# Fitting a minibinder to an acidic carrier domain

How can a protein cover greasy side chains that lie among negative charges? Burying nonpolar surface is favorable, but stripping water from a carboxylate is costly unless a polar partner replaces it. This site, on a carrier domain-containing protein from a Bacteroidota bacterium, poses that problem to a helical minibinder of 91 residues.

Target sequence: MSDKLKIEEALFAYVKENTYKETDSLTADTMLFVEGIFDSMGFALLLDHLEEAFGVSPDDDDLVEENFESINAIVAFIEKKRLSDS

Starting binder: SEAEKEQYLKAFKRYAKAFVNGSRFGLKLLIGALKEIFEKFPNDPAVDPKDFDKIEKAADKAIEAEKKQPGKDTKPMRELKALVKEWLAAN

Computed backbone of the complex, before any changes:
């Protein structure tokens, strides 16, 4: 719970700093790819950031839209990945 | 720059692997990365335009076929996957 909130806050900060799109309306449910917040290269950089900041590295089977479509999805993915890797 | 090009090609390869392993999100990302590579490095000889042009054309056909037959394993999709597997084996 506290850990989840910290992850969420870190991802908000990352997304706001790493997109050319306006983020005033950004929420944890904002559809990051549909809204154009990230393109394919932006996603690749996001994955590098997840490894650097949270110690998670998605494998090929993890690359599904449900895992990364919003900040809420990414938080859930990170929590799930950390549990299975520990 | 050479570092930036390496990042784009690394991303393309990652998405290609995901796609051939069955990820439709991987395909979407692969197509996007391909277009970004053409925009960013339009005249770079290290980006083999023959290979990427083949993949782009095959991807267009696969997307069109999927729009007509959503969720089905179409011949254009299988051909695209074969081309991407060939690229991965060479790169």
């Amino acid at each position: 719970m506290s850990d989840k909130l910290k992850i969420e806050e870190a991802l908000f900060a990352y997304v706001k700093e790493n997109t050319y799109k306006e983020t005033d309306s950004l929420t944890a449910d904002t559809m990051l790819f549909v809204e154009g917040i990230f393109d394919s290269m932006g996603f690749a950089l996001l994955l590098d950031h997840l490894e650097e900041a949270f110690g998670v590295s998605p494998d090929d089977d993890d690359l599904v839209e449900e895992n990364f479509e919003s900040i809420n999805a990414i938080v859930a993915f990170i929590e799930k990945k950390r549990l299975s890797d520990s | 720059s050479e570092a930036e090009k390496e990042q784009y090609l690394k991303a393309f390869k990652r998405y290609a692997k995901a796609f051939v392993n069955g990820s439709r999100f991987g395909l979407k990302l692969l197509i996007g990365a391909l277009k970004e590579i053409f925009e960013k490095f339009p005249n770079d000889p290290a980006v083999d335009p023959k290979d990427f042009d083949k993949i782009e054309k095959a991807a267009d056909k696969a997307i069109e076929a999927e729009k007509k037959q959503p969720g089905k394993d179409t011949k254009p999709m299988r051909e695209l996957k074969a081309l991407v597997k060939e690229w991965l084996a060479a790169n």

All structures and effects described here are computed, and none has been confirmed by experiment. Each candidate applies script-chosen changes to the parent sequence, the best design so far, and only improvements are carried forward. Residues belong to the binder unless marked as the target's.

## Candidate 1

What does R14M+L29N+A33N+E36K, spanning helices 1 and 2, do to the starting binder?

It is expected to reduce affinity sharply. In the parent sequence, R14 lies against target L47 and L63, L29 covers target F43, and L29, A33 and E36 all hydrogen-bond to target S40. The candidate has no reliable bound structure. A polar N29 plausibly suits the aromatic ring poorly, but no change can be blamed alone.

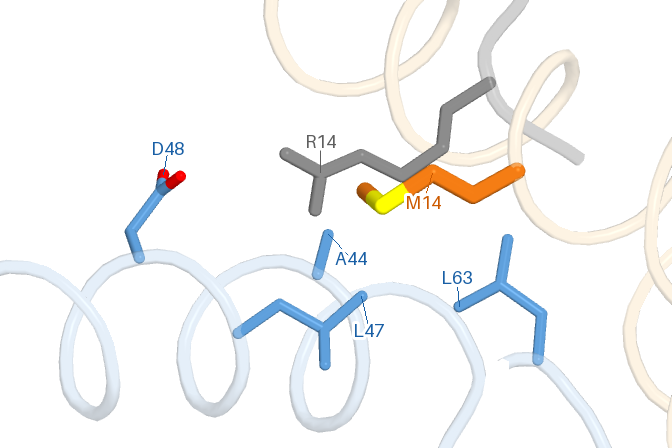
R14M near target A44, L47, D48 and L63, with the old side chain gray, the new one orange and target residues blue. These views use one predicted model apiece and draw its polar contacts as dashes; the text goes by what most predictions agree on, which may be fewer bonds.

## Candidate 2

How does N21K, in helix 1, fare alone?

This change is expected to enhance affinity and enters the parent sequence. N21 hydrogen-bonds to target D60, whereas K21 rests against it. Elsewhere, F25 gains contact with target F68, and L29 with target F33. The benefit may come from positive charge beside an acid, closer nonpolar packing, or both.

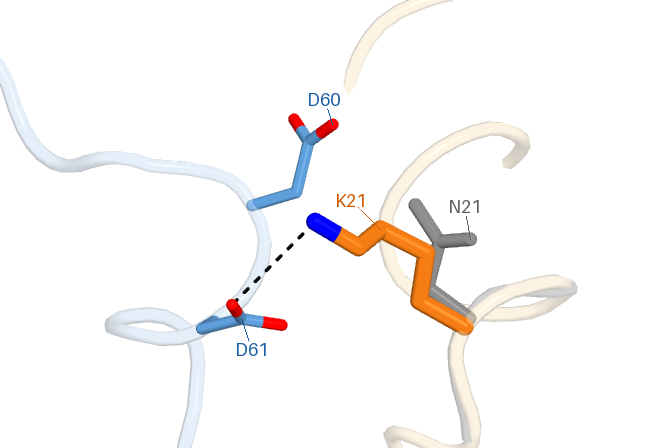
N21K beside target D60 and D61.

## Candidate 3

What if A11L+R14M+A18Y+K21V makes helix 1 more hydrophobic?

Affinity is expected to fall steeply, and the binder cannot be placed with confidence. Two positive charges disappear, including the one beside target D60. Larger side chains also replace A11, near target M41 and A44, and A18, against target L63, so crowding may contribute.

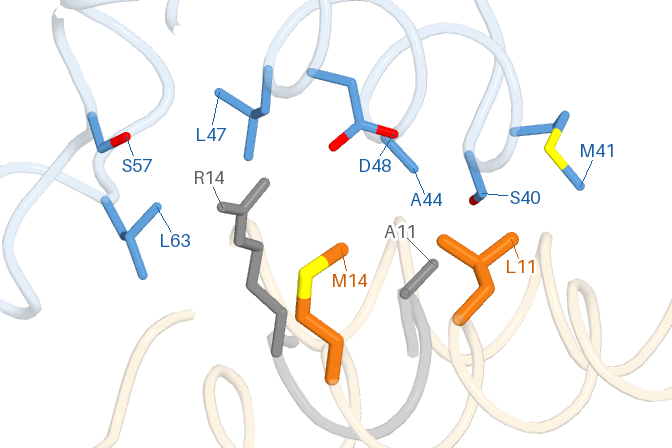
R14M and A11L with target M41, A44, L47, D48 and L63.

## Candidate 4

What follows from R14H+A18L+F25W?

A large reduction in affinity is expected. In the parent sequence, F25 of helix 2 nestles among target F33, F43, L63, V64, E65 and F68. Tryptophan may be too large there, and histidine lacks the reach of R14, but without a dependable pose these remain guesses.

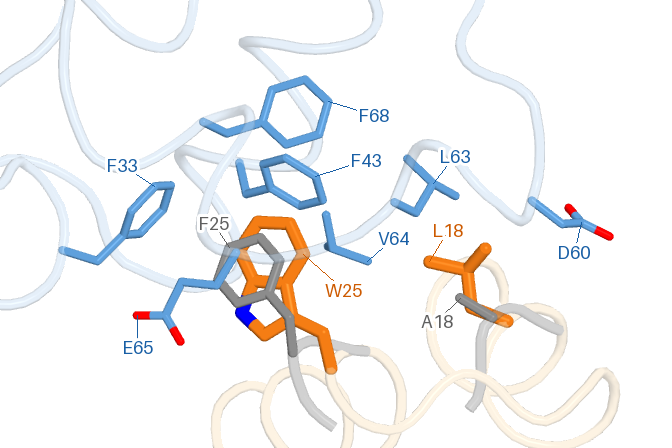
F25W and A18L among target F33, F43, L63, V64 and F68.

## Candidate 5

How does the binder respond when A18N+G32T+A33F enlarges three small residues?

Its expected affinity drops greatly, and no convincing complex emerges. A18 originally touches target L63, while G32 and A33 pass close to target S40. The added bulk may keep the helices from approaching as before.

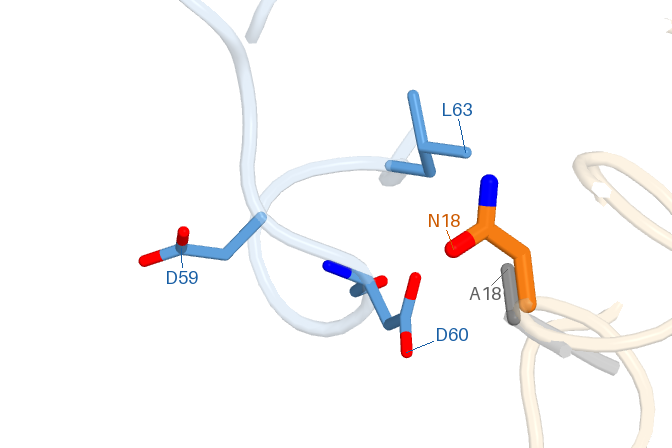
A18N, laid onto the earlier design's pose, near target D59, D60 and L63.

## Candidate 6

What is the effect of Y8L+K17P+A33L?

The combination is expected to reduce affinity. L8 keeps the tyrosine's contact with target M41, and L33 leans on target S40 but lacks the alanine's backbone hydrogen bond. The contacts with target F33 and F68 gained in candidate 2 disappear. Proline has no backbone NH to donate, so P17 may distort helix 1.

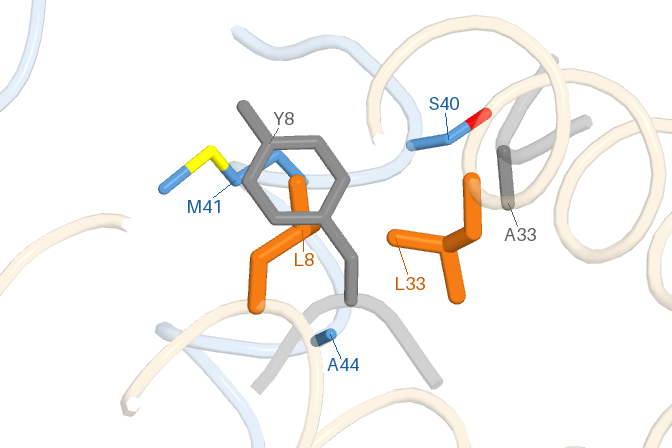
A33L and Y8L beside target S40, M41 and A44.

## Candidate 7

Does K21R+K28F+A33T help or hurt?

It is expected to lower affinity. R21 forms a salt bridge with target D61, K17 forms another with target D60, and T33 adds a hydrogen bond to target S40. However, F28 gives up the lysine's bridge to target E65, L29 loses its hydrogen bond to target S40, and packing on target F33 and F68 diminishes. These losses apparently outweigh the new polar contacts.

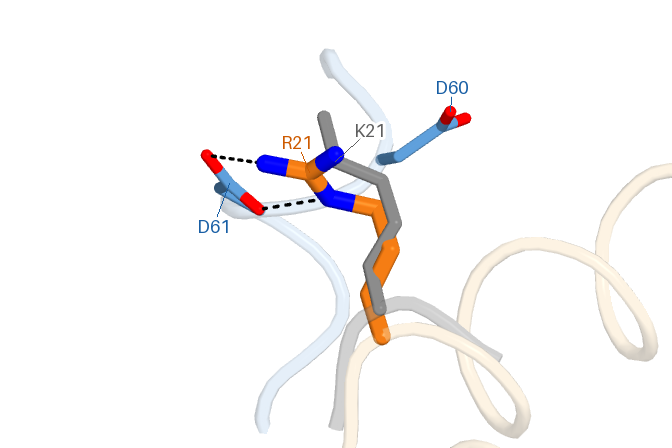
R21 in place of K21, beside target D60 and D61.

## Candidate 8

What happens when A18D puts an acid on helix 1?

Expected affinity is essentially unchanged, so A18 stays. D18 still touches target L63, although the K10 bridge to target D48, the S23 hydrogen bond to target L63 and the F25 contact with target F68 are lost. The contacts do not explain why this costs so little.

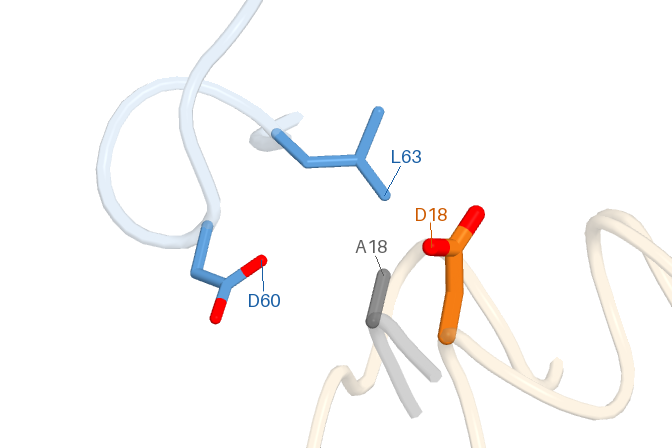
A18D near target D60 and L63.

## Candidate 9

Where does Y8R+A11Y+K28Y+E36L lead?

These changes are expected to reduce affinity. The binder shifts, with R8 pairing with target D48, Y11 hydrogen-bonding to target E51, Y28 reaching target F33 and F43, and L36 meeting target M41 and L45. Lost are the E36 hydrogen bonds to the backbone of target S40 and M41, and the K28 bridge to target E65. The new arrangement seems a poorer fit despite its new contacts.

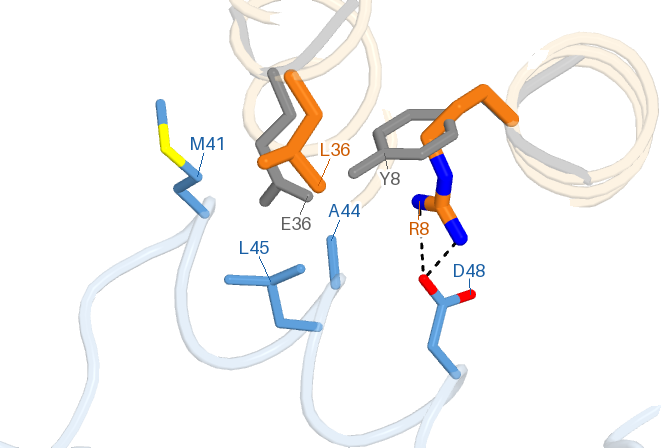
E36L and Y8R near target M41, A44, L45 and D48, with the old binder laid onto the new pose.

## Candidate 10

How does K10P+A11L+K17E, all in helix 1, compare with the parent sequence?

Much weaker affinity is expected. L11 makes fuller contact with target M41 and A44 than alanine does, but P10 removes the salt bridge to target D48 and may disturb the helix. E17 brings negative charge close to target D60, which also loses its contact with K21. Repulsion probably adds to the cost.

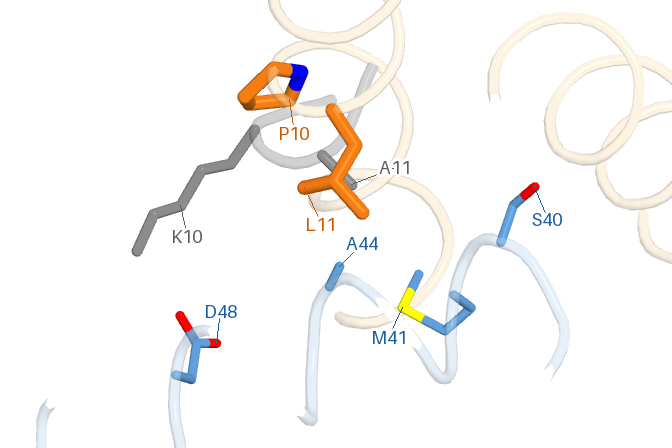
A11L and K10P with target S40, M41, A44 and D48.

## Candidate 11

What comes of K10A+A33L+D53K, spread over three helices?

Together they are expected to enhance affinity, giving a new parent sequence. L33 covers target S40 and M41 and, unlike in candidate 6, keeps its backbone hydrogen bond. Y15 gains contact with target L63, while A10 surrenders the bridge to target D48. Position 53, in helix 3, makes no lasting target contact before or after. The leucine's packing is a plausible cause, though it is not tested alone.

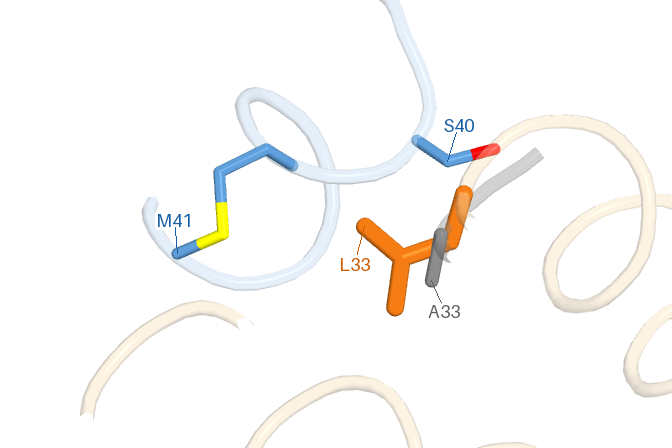
A33L beside target S40 and M41.

## Candidate 12

What results from A18E+K28R+L29M?

The set is expected to reduce affinity substantially. R28 keeps the bridge to target E65, but neither it nor M29 retains its predecessor's packing on target F33. E18 still touches target L63 and now approaches the like charge of target D60. Its extra length might explain why it could be less welcome than the aspartate of candidate 8.

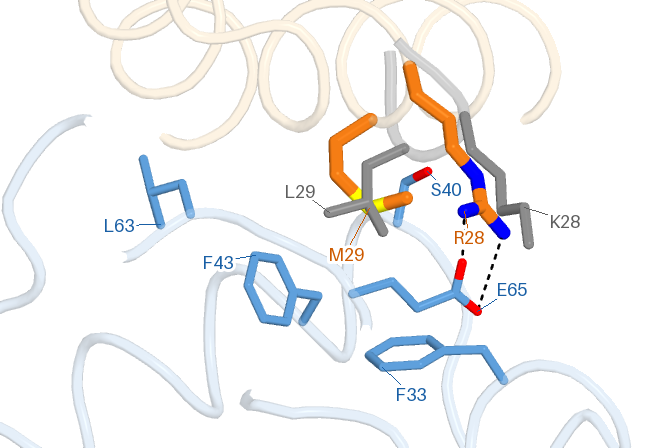
L29M and K28R among target F33, S40, F43, L63 and E65.

## Candidate 13

Which way does A10K+G26A+I31F+M77I move the design?

Affinity is expected to rise, and all four changes join the parent sequence. K10 restores the bridge to target D48, although K28 loses its own to target E65. A26, like the glycine, only grazes target L63, and positions 31 and 77 make no persistent target contact. They may help by stabilizing helices 2 and 4, which the interface contacts cannot show.

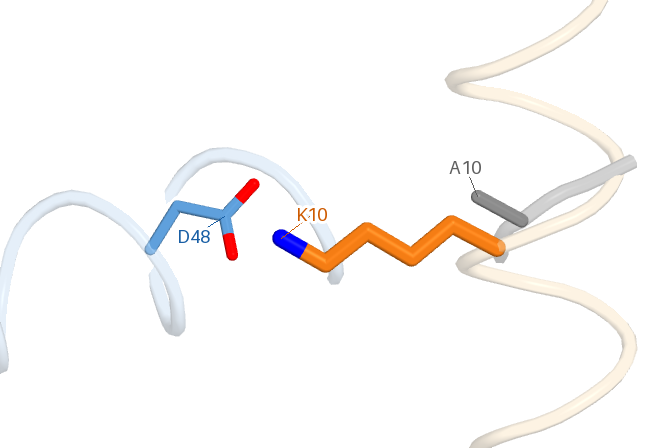
A10K beside target D48.

## Candidate 14

What does A11L+R14H+K28L+L33G do?

It is expected to reduce affinity severely, leaving no trustworthy pose. In the parent sequence, R14 both touches target L47 and pairs with target D48, a double role that short, mostly neutral histidine is unlikely to fill. G33 removes the side chain covering target S40 and M41 and may loosen helix 2.

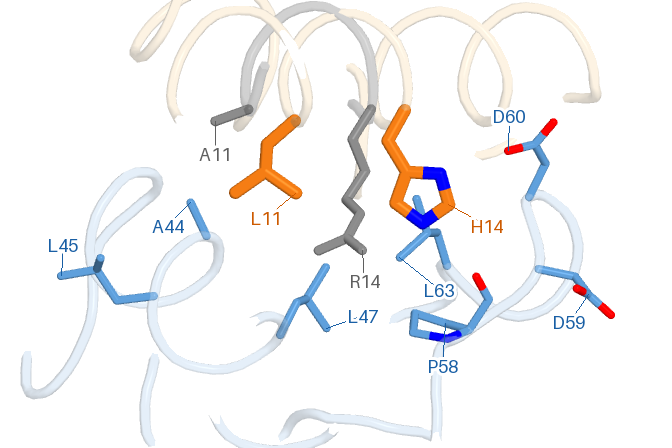
R14H and A11L near target A44, L45, L47, D60 and L63.

## Candidate 15

How does the design fare with Y8M+L29Y+G32Y+E36K?

A major loss of affinity is predicted, with the binder's placement uncertain. L29 normally fits against target F33 and F43, and G32 skims target S40, so two tyrosines may overfill this region. K36 also cannot accept backbone hydrogen bonds from target S40 and M41 as glutamate can.

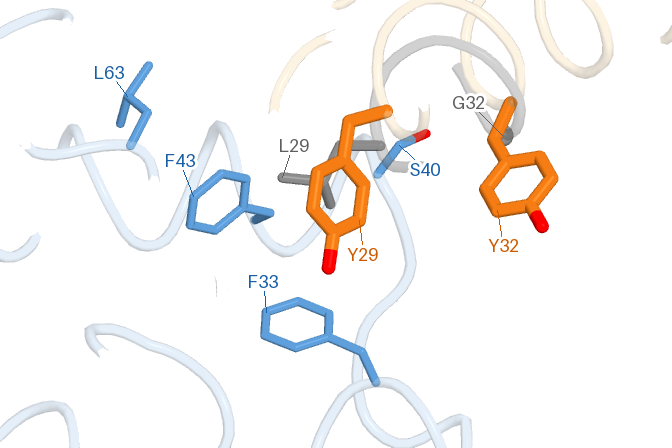
L29Y and G32Y with target F33, S40, F43 and L63.

## Candidate 16

What if K17R+K21Y+F25M+L29K redistributes charged and nonpolar groups?

Affinity is expected to be far lower, and no credible bound arrangement is found. Y21 cannot form the salt bridges that K21 now makes with target D60 and D61. M25 removes the ring lying against target F43 and F68, and K29 would put a charge against target F33 and F43, probably at a high desolvation cost.

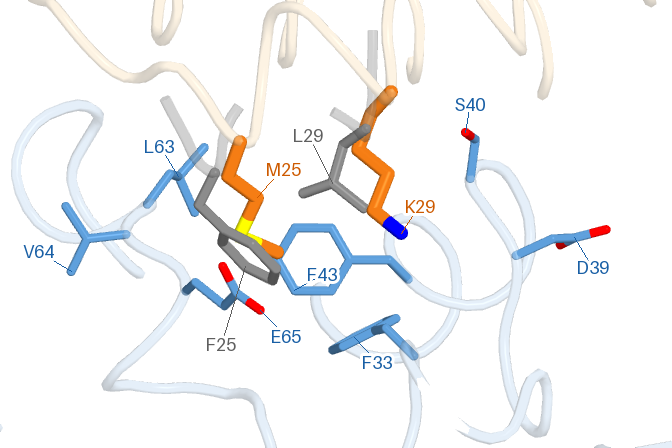
F25M and L29K among target F33, F43, L63, V64 and E65.

## Candidate 17

What is the consequence of trimming side chains with Y8F+K21A+L33S+E36A?

Trimming is expected to reduce affinity greatly. F8 still touches target M41, but A21 loses the bridges to target D60 and D61. S33 and A36 hardly reach the target, giving up packing and hydrogen bonds at target S40 and M41. New contacts, such as Q7 with target L45, apparently cannot compensate.

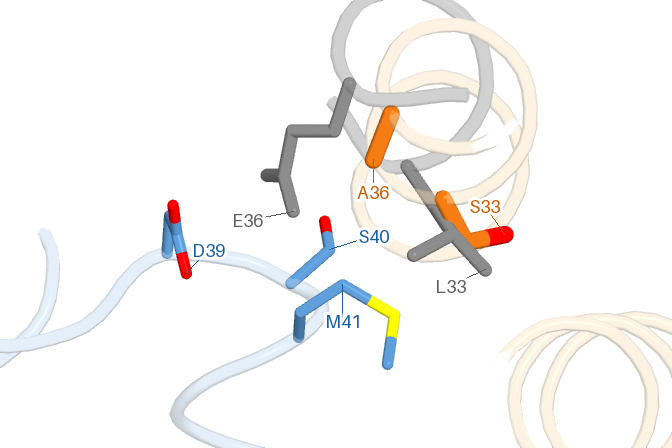
E36A and L33S beside target D39, S40 and M41.

## Candidate 18

What does A26E, early in helix 2, do by itself?

This one change is expected to cut affinity sharply. E26 makes fuller contact with target L63 than alanine does, but Y15 loses its packing on that leucine, K17 on target D60 and E36 on target S40. A long, charged side chain beside a nonpolar one probably unsettles the wider interface.

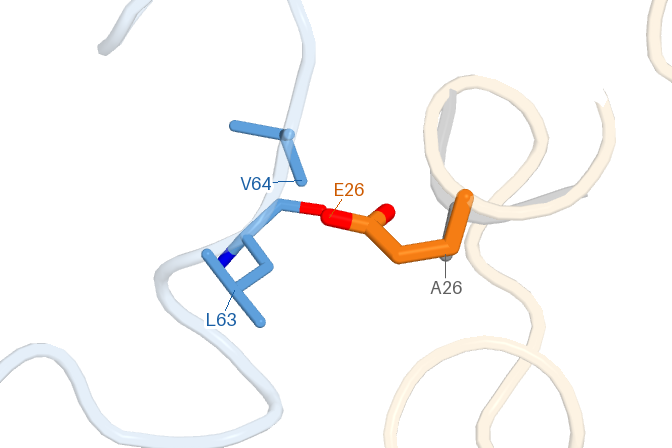
A26E near target L63 and V64.

## Candidate 19

How does Q7F+A11K+L33W+E36L turn out?

Reduced affinity is expected. The binder moves, so that K11 pairs with target D48 and E51, W33 lies on target A44 and D48, and L36 meets target M41 and L45, while F7 scarcely engages. Positions 33 and 36 lose their hydrogen bonds around target S40. Candidate 9 also carries E36L and also shifts, hinting that E36 helps set the binder's position, although both enlarge A11 too.

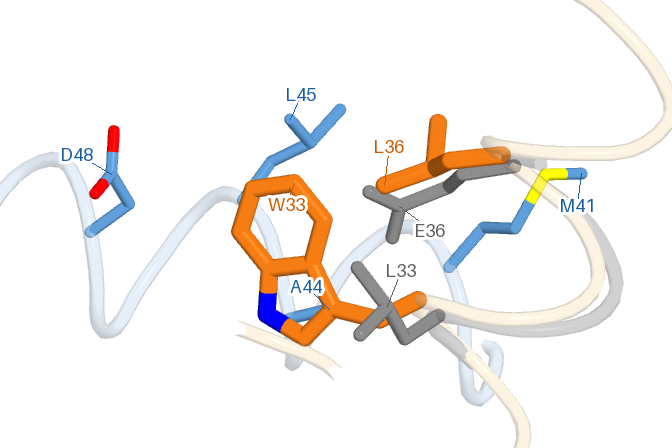
E36L and L33W near target M41, A44, L45 and D48, with the old binder laid onto the new pose.

## What this target wants from a binder

The best design is candidate 13, which differs from the start by N21K+G26A+I31F+A33L+D53K+M77I. Its interface is confidently modelled, and its expected affinity is far higher than the starting binder's.

Final sequence: SEAEKEQYLKAFKRYAKAFVKGSRFALKLLFGLLKEIFEKFPNDPAVDPKDFKKIEKAADKAIEAEKKQPGKDTKPIRELKALVKEWLAAN

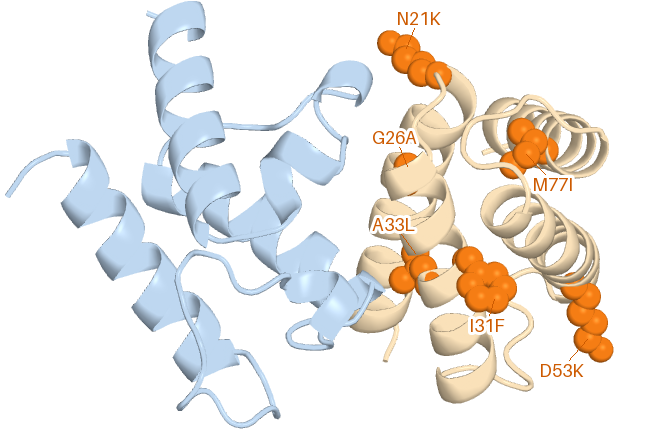
The final complex, with the target pale blue, the binder pale orange and side chains that differ from the start as orange spheres.

The predictions favor a nonpolar center with closely fitted side chains: an aromatic F25 against target F43, L63, V64 and F68, an aliphatic L29 against target F33 and F43, and Y8 and L33 on target M41. Hydrogen bonds appear to position this center. Y15, E36 and the backbones of L29 and L33 converge on target S40, while S23 holds the backbone of target L63. Y15 and S23 are never varied, so their importance rests on structure alone.

Along helix 1, the predictions favor long, positive side chains, with K10 and R14 facing target D48, K17 beside target D60, and K21 bridging target D60 and D61. Only the benefit of K21 is isolated, and one improved candidate lacks K10. Charge matching has limits, since every candidate replacing E36 fares worse even though this acid sits near target D39.

The clearest thing to avoid is glutamate at position 26, where the favored designs have glycine or alanine. With less certainty, because the changes come in groups, the predictions also disfavor proline in helix 1, larger residues at positions 11 and 32, and replacement of R14, F25 or L29.